Researcher: The target is a helix-turn-helix conjugative transposon-like domain-containing protein from Bacillota: MNEIIDLIHLAQRGDKQAEAELVKRYEPLINKYSRQNGILNEDCKQQLTIEFILAIRRFDLDRYVKAK

The starting antibody Fv, with heavy chain (HC) and light chain (LC) each numbered sequentially, is: VH: QVQLQESGPGLVKPSETLSLTCTVSGGSSSRSRYLSGWIRQPPGKGLEWIGSIHSLGITNYNPSLKSRVTISVDTSKNQFSLKMNSMTAADTAVYYCARGDGSLLHLLGIDPRRYFDYWGQGTLVTVSS VL: QSALTQPPSVSGAPGQRVAISCTGSSADTGYSNIVHWYQQLPRTAPKLLIYGNDDRPSGVPDRFSGSQSGTSASLVITGLQPEDEADYFCQSSDSNTLALVFGTGTKVTVL

How does it sit?

Modeller: Every structure and outcome here is a computational prediction, not an assay result. HC CDR-H3 lays Leu104, Leu105, Leu107, Leu108 and Ile110 across a largely hydrophobic helical face that includes target Tyr26, Leu29, Tyr33, Phe52 and Phe59. HC Arg33 forms a salt bridge with target Glu51. The LC meets the target's C-terminal end, with LC Asp54 and Asp55 paired to target Arg63.

Researcher: HC Ser32, in CDR-H1, grazes target Glu51. True or false: HC Ser32Ala changes binding very little.

Modeller: False; predicted binding deteriorates, and no reliable pose emerges. The hydroxyl may support the loop, but so faint a contact doesn't explain the decline.

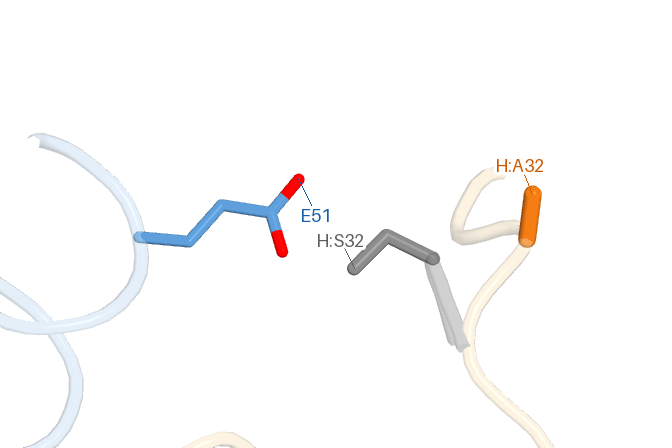
HC Ser32Ala overlaid on the earlier pose near target Glu51, with the old side chain gray, the new one orange and the target blue. Only one of the repeated predictions is pictured each time, with dashes for its possible hydrogen bonds; the text follows the consensus of the predictions, so the two can differ.

Researcher: HC Ile58 rests on target Tyr33, and LC Ile34 on target Tyr64. If we introduce HC Ile58Val/LC Ile34Thr, should we expect improvement?

Modeller: Yes, improvement is expected, and this becomes the working design. The smaller HC Val58 still reaches target Tyr33, while LC Thr34 only brushes target Ala67. Neither contact explains the gain, and the two replacements can't be credited separately.

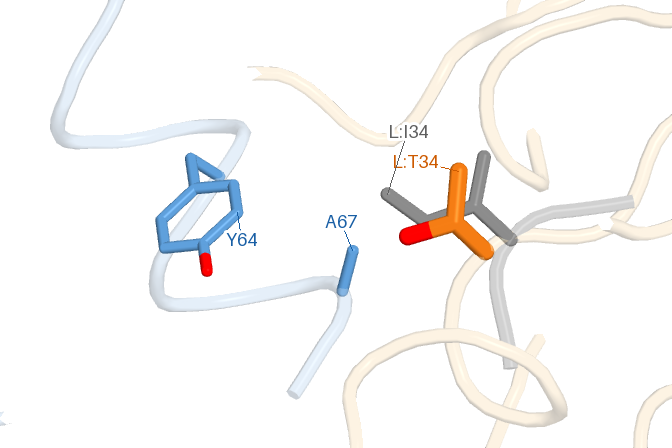
LC Ile34Thr with target Tyr64 and Ala67.

Researcher: HC Arg33 and LC Asp54 form salt bridges to target Glu51 and Arg63, respectively. Does HC Arg33Tyr/LC Asp54Glu enhance affinity over the working design?

Modeller: No, predicted affinity is diminished. LC Glu54 keeps its bridge. HC Tyr33 lies against target Leu48 and hydrogen-bonds to target Glu51, but cannot pair charges with it. That may be the cost, though the longer LC side chain could also contribute.

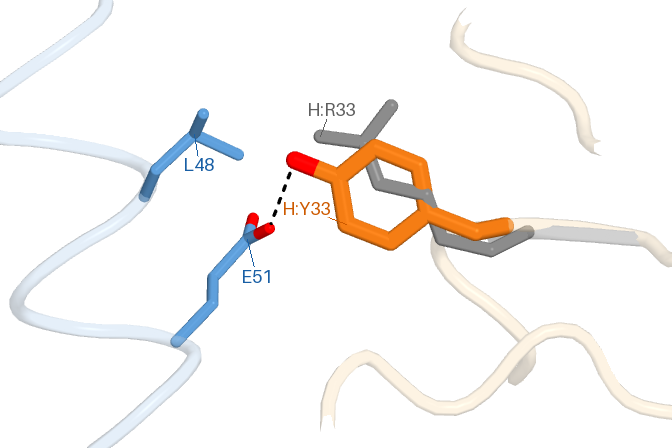
HC Arg33Tyr with target Leu48 and Glu51.

Researcher: HC Leu105 nestles among target Phe52, Ala55, Ile56 and Phe59, and LC Asp55 pairs with target Arg63. Would HC Leu105Tyr/LC Asp55Tyr help or hurt?

Modeller: It is predicted to hurt badly, leaving no dependable pose. Tyrosine is plausibly too large and polar for the leucine's niche, and the LC replacement also removes a charge partner.

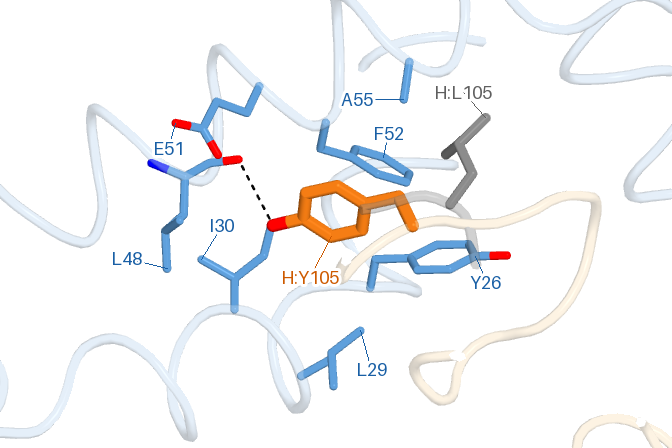
HC Leu105Tyr among target residues including Leu48, Phe52 and Ala55.

Researcher: HC Leu56 contacts target Leu48, while HC Leu108 touches target Tyr26, Leu29, Tyr33 and Phe52. True or false: HC Leu56Ala/Leu108Asp changes binding very little.

Modeller: False; modelled binding deteriorates sharply, with no convincing placement. Burying a carboxylate among hydrophobic side chains is the likely problem, though alanine also offers less packing surface.

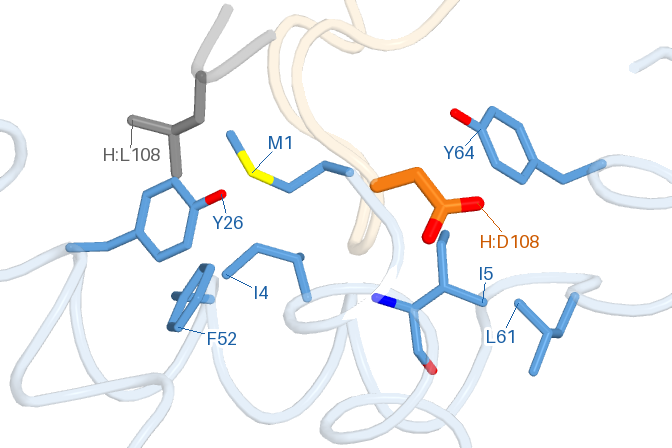
HC Leu108Asp overlaid on the earlier pose, with target residues including Tyr26 and Phe52.

Researcher: HC Arg33 and LC Asp55 hold their salt bridges, HC Leu104 lies on target Glu51 and Phe52, and LC Asn33 skims target Ala67. Should we expect improvement from HC Arg33Tyr/HC Leu104Ile/LC Asn33Tyr/LC Asp55Ala?

Modeller: No, expect no meaningful change, so the working design stays. HC Ile104 keeps both contacts, HC Tyr33 leans on target Leu48, and neither new LC residue makes steady contact. Elsewhere, HC Arg113 and LC Tyr31 reach target Tyr64, the latter also touching target Met1. This packing may offset the two lost bridges.

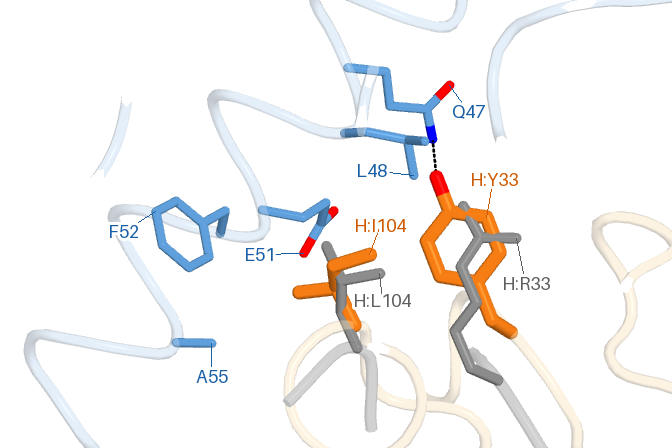
HC Leu104Ile and Arg33Tyr with target Leu48, Glu51 and Phe52.

Researcher: HC Val58 touches target Tyr33, HC Ile110 meets target Tyr26 and Phe52, HC Arg113 sits near the like-charged target Arg63, and LC Ala99 has no stable contact. Does HC Val58Ile/HC Ile110Leu/HC Arg113Pro/LC Ala99Asp enhance affinity?

Modeller: No, predicted affinity is greatly diminished, and the pose becomes uncertain. Proline removes a possible repulsion but restricts the backbone, perhaps distorting CDR-H3. The other replacements may share the blame.

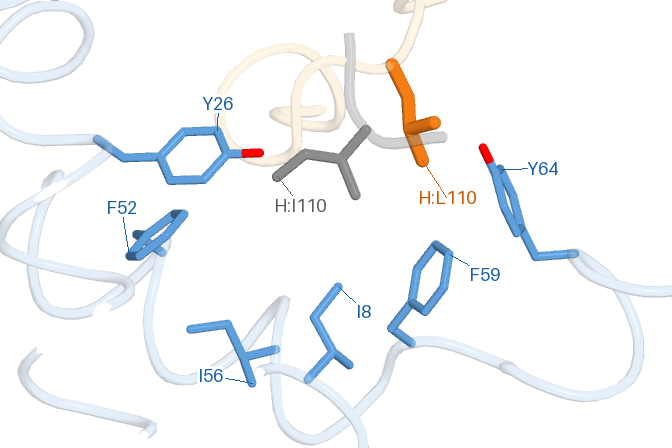
HC Ile110Leu with target Tyr26, Phe52 and Phe59.

Researcher: Take HC Val58 on target Tyr33 again, and HC Leu105 in its niche by target Phe52. Would HC Val58Phe/Leu105Glu help or hurt?

Modeller: The prediction is that it hurts severely, with no trustworthy pose. Glutamate would shed water without finding a charge partner in that niche, and phenylalanine may crowd target Tyr33.

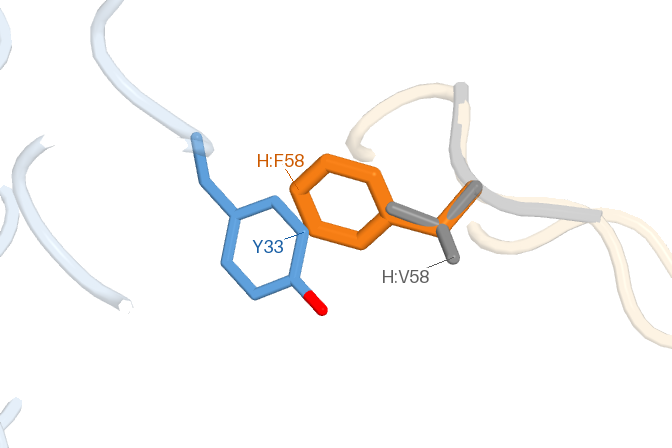
HC Val58Phe overlaid on the earlier pose beside target Tyr33.

Researcher: HC Leu107 also rests on target Tyr33. True or false: HC Leu107Phe changes binding very little.

Modeller: False; computed binding deteriorates steeply. The new ring still touches target Tyr33, but HC Leu108 no longer does. The extra bulk seems to disturb its neighbour's packing.

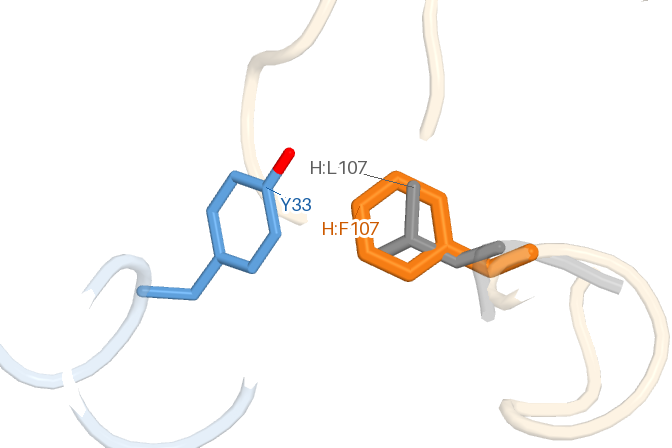
HC Leu107Phe beside target Tyr33.

Researcher: HC Leu104 lies against target Glu51 and Phe52. If we introduce HC Leu104Lys, should we expect improvement?

Modeller: No, expect a large decline, with no credible pose. Despite the nearby target glutamate, this position apparently needs a branched hydrophobic side chain more than a positive charge.

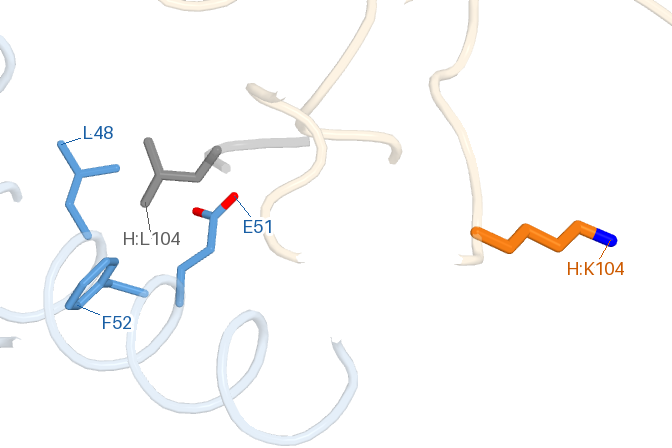
HC Leu104Lys overlaid on the earlier pose, with target Leu48, Glu51 and Phe52.

Researcher: In CDR-L1, LC Thr29, Tyr31 and Ser32 make no lasting contact, and LC Thr34 brushes target Ala67. Does LC Thr29Asp/Tyr31Leu/Ser32Lys/Thr34Ile enhance affinity?

Modeller: Yes, predicted affinity is greatly enhanced, making this the working design. The pose shifts. LC Lys32 hydrogen-bonds to the backbone of target Arg63, pairs backbone to backbone with target Tyr64, and lies along target Tyr64, Val65 and Lys66. LC Leu31 covers target Met1 and Val65, LC Asp29 grazes the target's N-terminus, and the restored LC Ile34 meets target Tyr64.

HC Ile110 also gains target Phe59, and HC Arg113 packs against and hydrogen-bonds to target Tyr64. The loop seems to provide a second anchor, though no replacement can take sole credit.

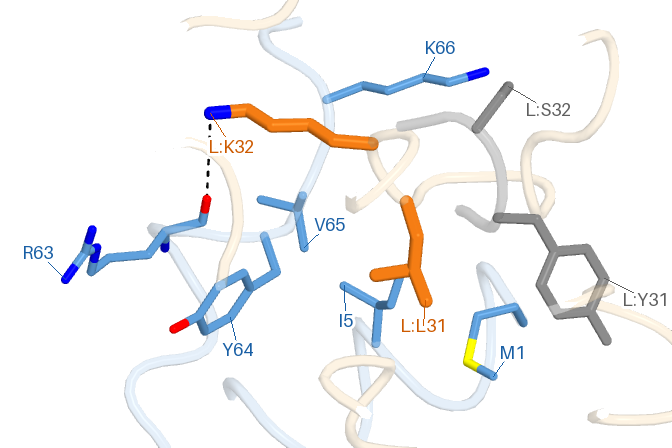
LC Ser32Lys and Tyr31Leu with target Met1 and Arg63 through Lys66, the old binder overlaid on the new pose.

Researcher: HC His106, in CDR-H3, has no steady contact with the target. Would HC His106Gln help or hurt?

Modeller: It is predicted to help, and joins the working design. Glutamine makes no steady contact either, so the interface doesn't explain the gain. An effect on loop shape is possible.

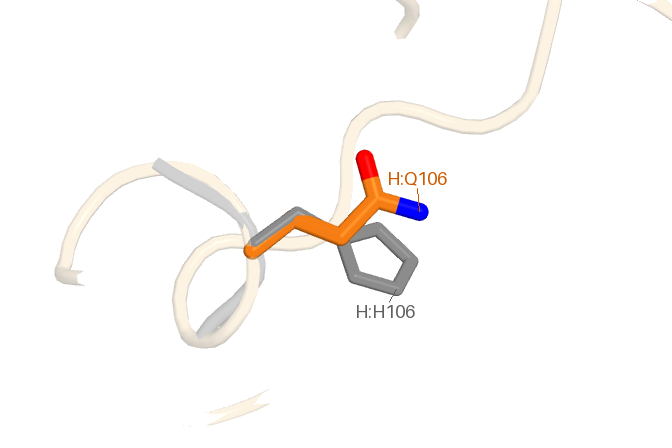
HC His106Gln, with no target residue close enough to draw.

Researcher: HC Leu104 touches target Glu51 and Phe52, and HC Leu107 target Tyr33. LC Asp29 now hydrogen-bonds to target Asn2, and LC Leu31 covers target Met1. True or false: HC Leu104Val/HC Leu107Ile/LC Asp29Tyr/LC Leu31Asp changes binding very little.

Modeller: False; predicted binding deteriorates. HC Val104 falls short of target Phe52, and although HC Ile107 retains target Tyr33, HC Leu108 loses it. LC Tyr29 makes no stable contact, while LC Asp31 forms a salt bridge with target Lys68. LC Gly30 and Lys32 lose hydrogen bonds to the target backbone at Lys66 and Arg63. The new bridge and other added contacts apparently cannot repay those losses.

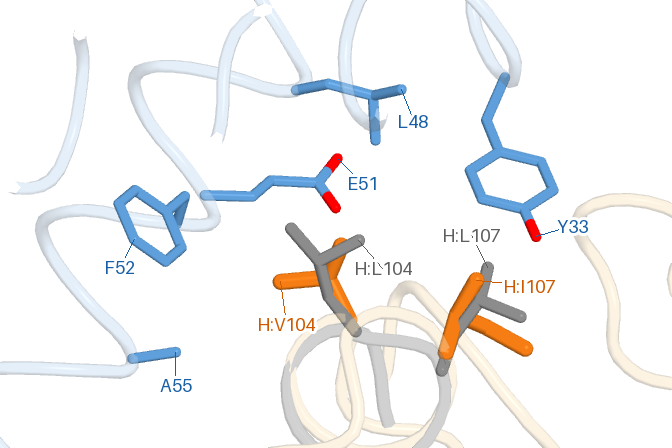
HC Leu104Val and Leu107Ile with target Tyr33, Glu51 and Phe52.

Researcher: HC Leu105 and Ile110 both touch target Phe52 and Phe59, LC Asp29 bonds to target Asn2, and LC Lys32 grips target Arg63 through Val65. Should we expect improvement from HC Leu105Phe/HC Ile110Arg/LC Asp29Glu/LC Lys32Arg?

Modeller: No, expect a steep decline. The pose moves: HC Phe105 lands on target Ile30, Glu51 and Phe52, and HC Arg110 scarcely reaches target Leu29. HC Leu104 and Leu107 lose their former partners, and both new LC residues disengage despite keeping their charges. Bulk and charge on the hydrophobic face probably dislodge the binder, though the LC replacements may contribute.

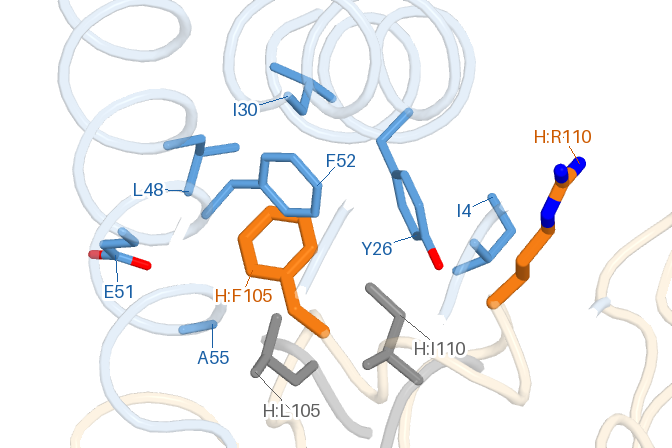
HC Leu105Phe and Ile110Arg with target residues including Tyr26, Ile30 and Phe52.

Researcher: HC Leu56, in CDR-H2, sits on target Leu48. Does HC Leu56Tyr enhance affinity?

Modeller: No, modelled affinity is diminished. Tyrosine keeps that contact and hydrogen-bonds to target Glu51, but HC Arg33 stops packing against that glutamate, and LC Asp29 loses its bond to target Asn2. The ring may nudge the binder enough to cost more than it adds.

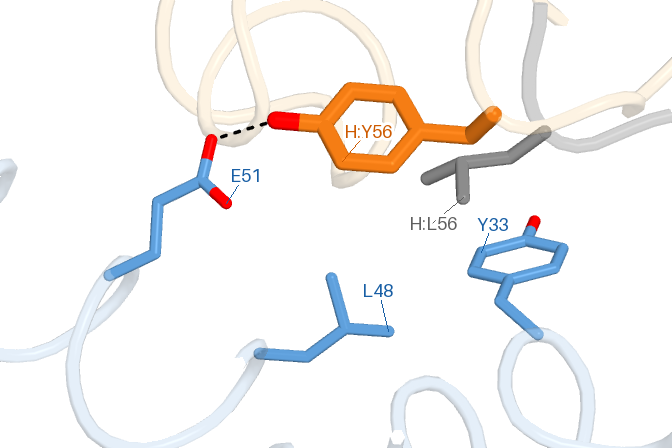
HC Leu56Tyr with target Tyr33, Leu48 and Glu51.

Researcher: Which candidate is best overall?

Modeller: The one carrying HC Ile58Val/His106Gln and LC Thr29Asp/Tyr31Leu/Ser32Lys, with LC Ile34 restored. It has a confidently modelled interface and is predicted to bind far better than the start: VH: QVQLQESGPGLVKPSETLSLTCTVSGGSSSRSRYLSGWIRQPPGKGLEWIGSIHSLGVTNYNPSLKSRVTISVDTSKNQFSLKMNSMTAADTAVYYCARGDGSLLQLLGIDPRRYFDYWGQGTLVTVSS VL: QSALTQPPSVSGAPGQRVAISCTGSSADDGLKNIVHWYQQLPRTAPKLLIYGNDDRPSGVPDRFSGSQSGTSASLVITGLQPEDEADYFCQSSDSNTLALVFGTGTKVTVL

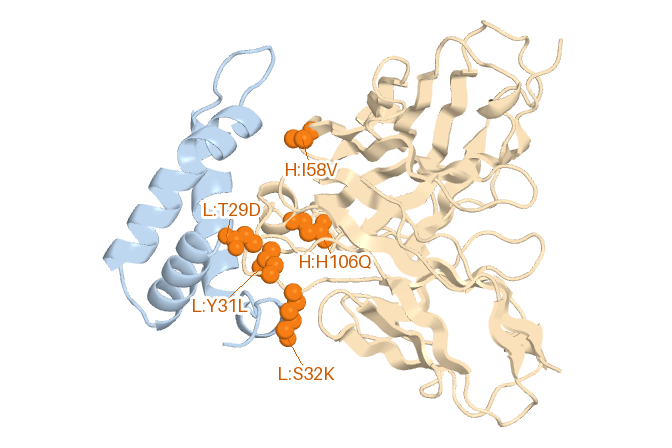
The final complex, with the target pale blue, the binder pale orange and side chains that differ from the start as orange spheres.

Researcher: What does this target want from a binder?

Modeller: The predictions favor medium-sized aliphatic side chains on its hydrophobic face: HC Leu104, Leu105, Leu107, Leu108 and Ile110 over target Tyr26, Tyr33, Phe52 and Phe59, flanked by HC Leu56 and Val58. Candidates putting charges or aromatic rings at these positions fare worse, though many carry several replacements.

They also favor a second anchor at the target's termini, with LC Gly30 and Lys32 bonding to its backbone, LC Asp29 to target Asn2, LC Leu31 covering target Met1, and LC Ile34 and HC Arg113 meeting target Tyr64. Complementary charges suit the rim, HC Arg33 for target Glu51 and LC Asp54 and Asp55 for target Arg63, although some of those bridges appear replaceable. Away from the main contacts, the predictions prefer serine at HC 32 and glutamine at HC 106, and throughout they discourage adding a polar contact at the expense of existing packing.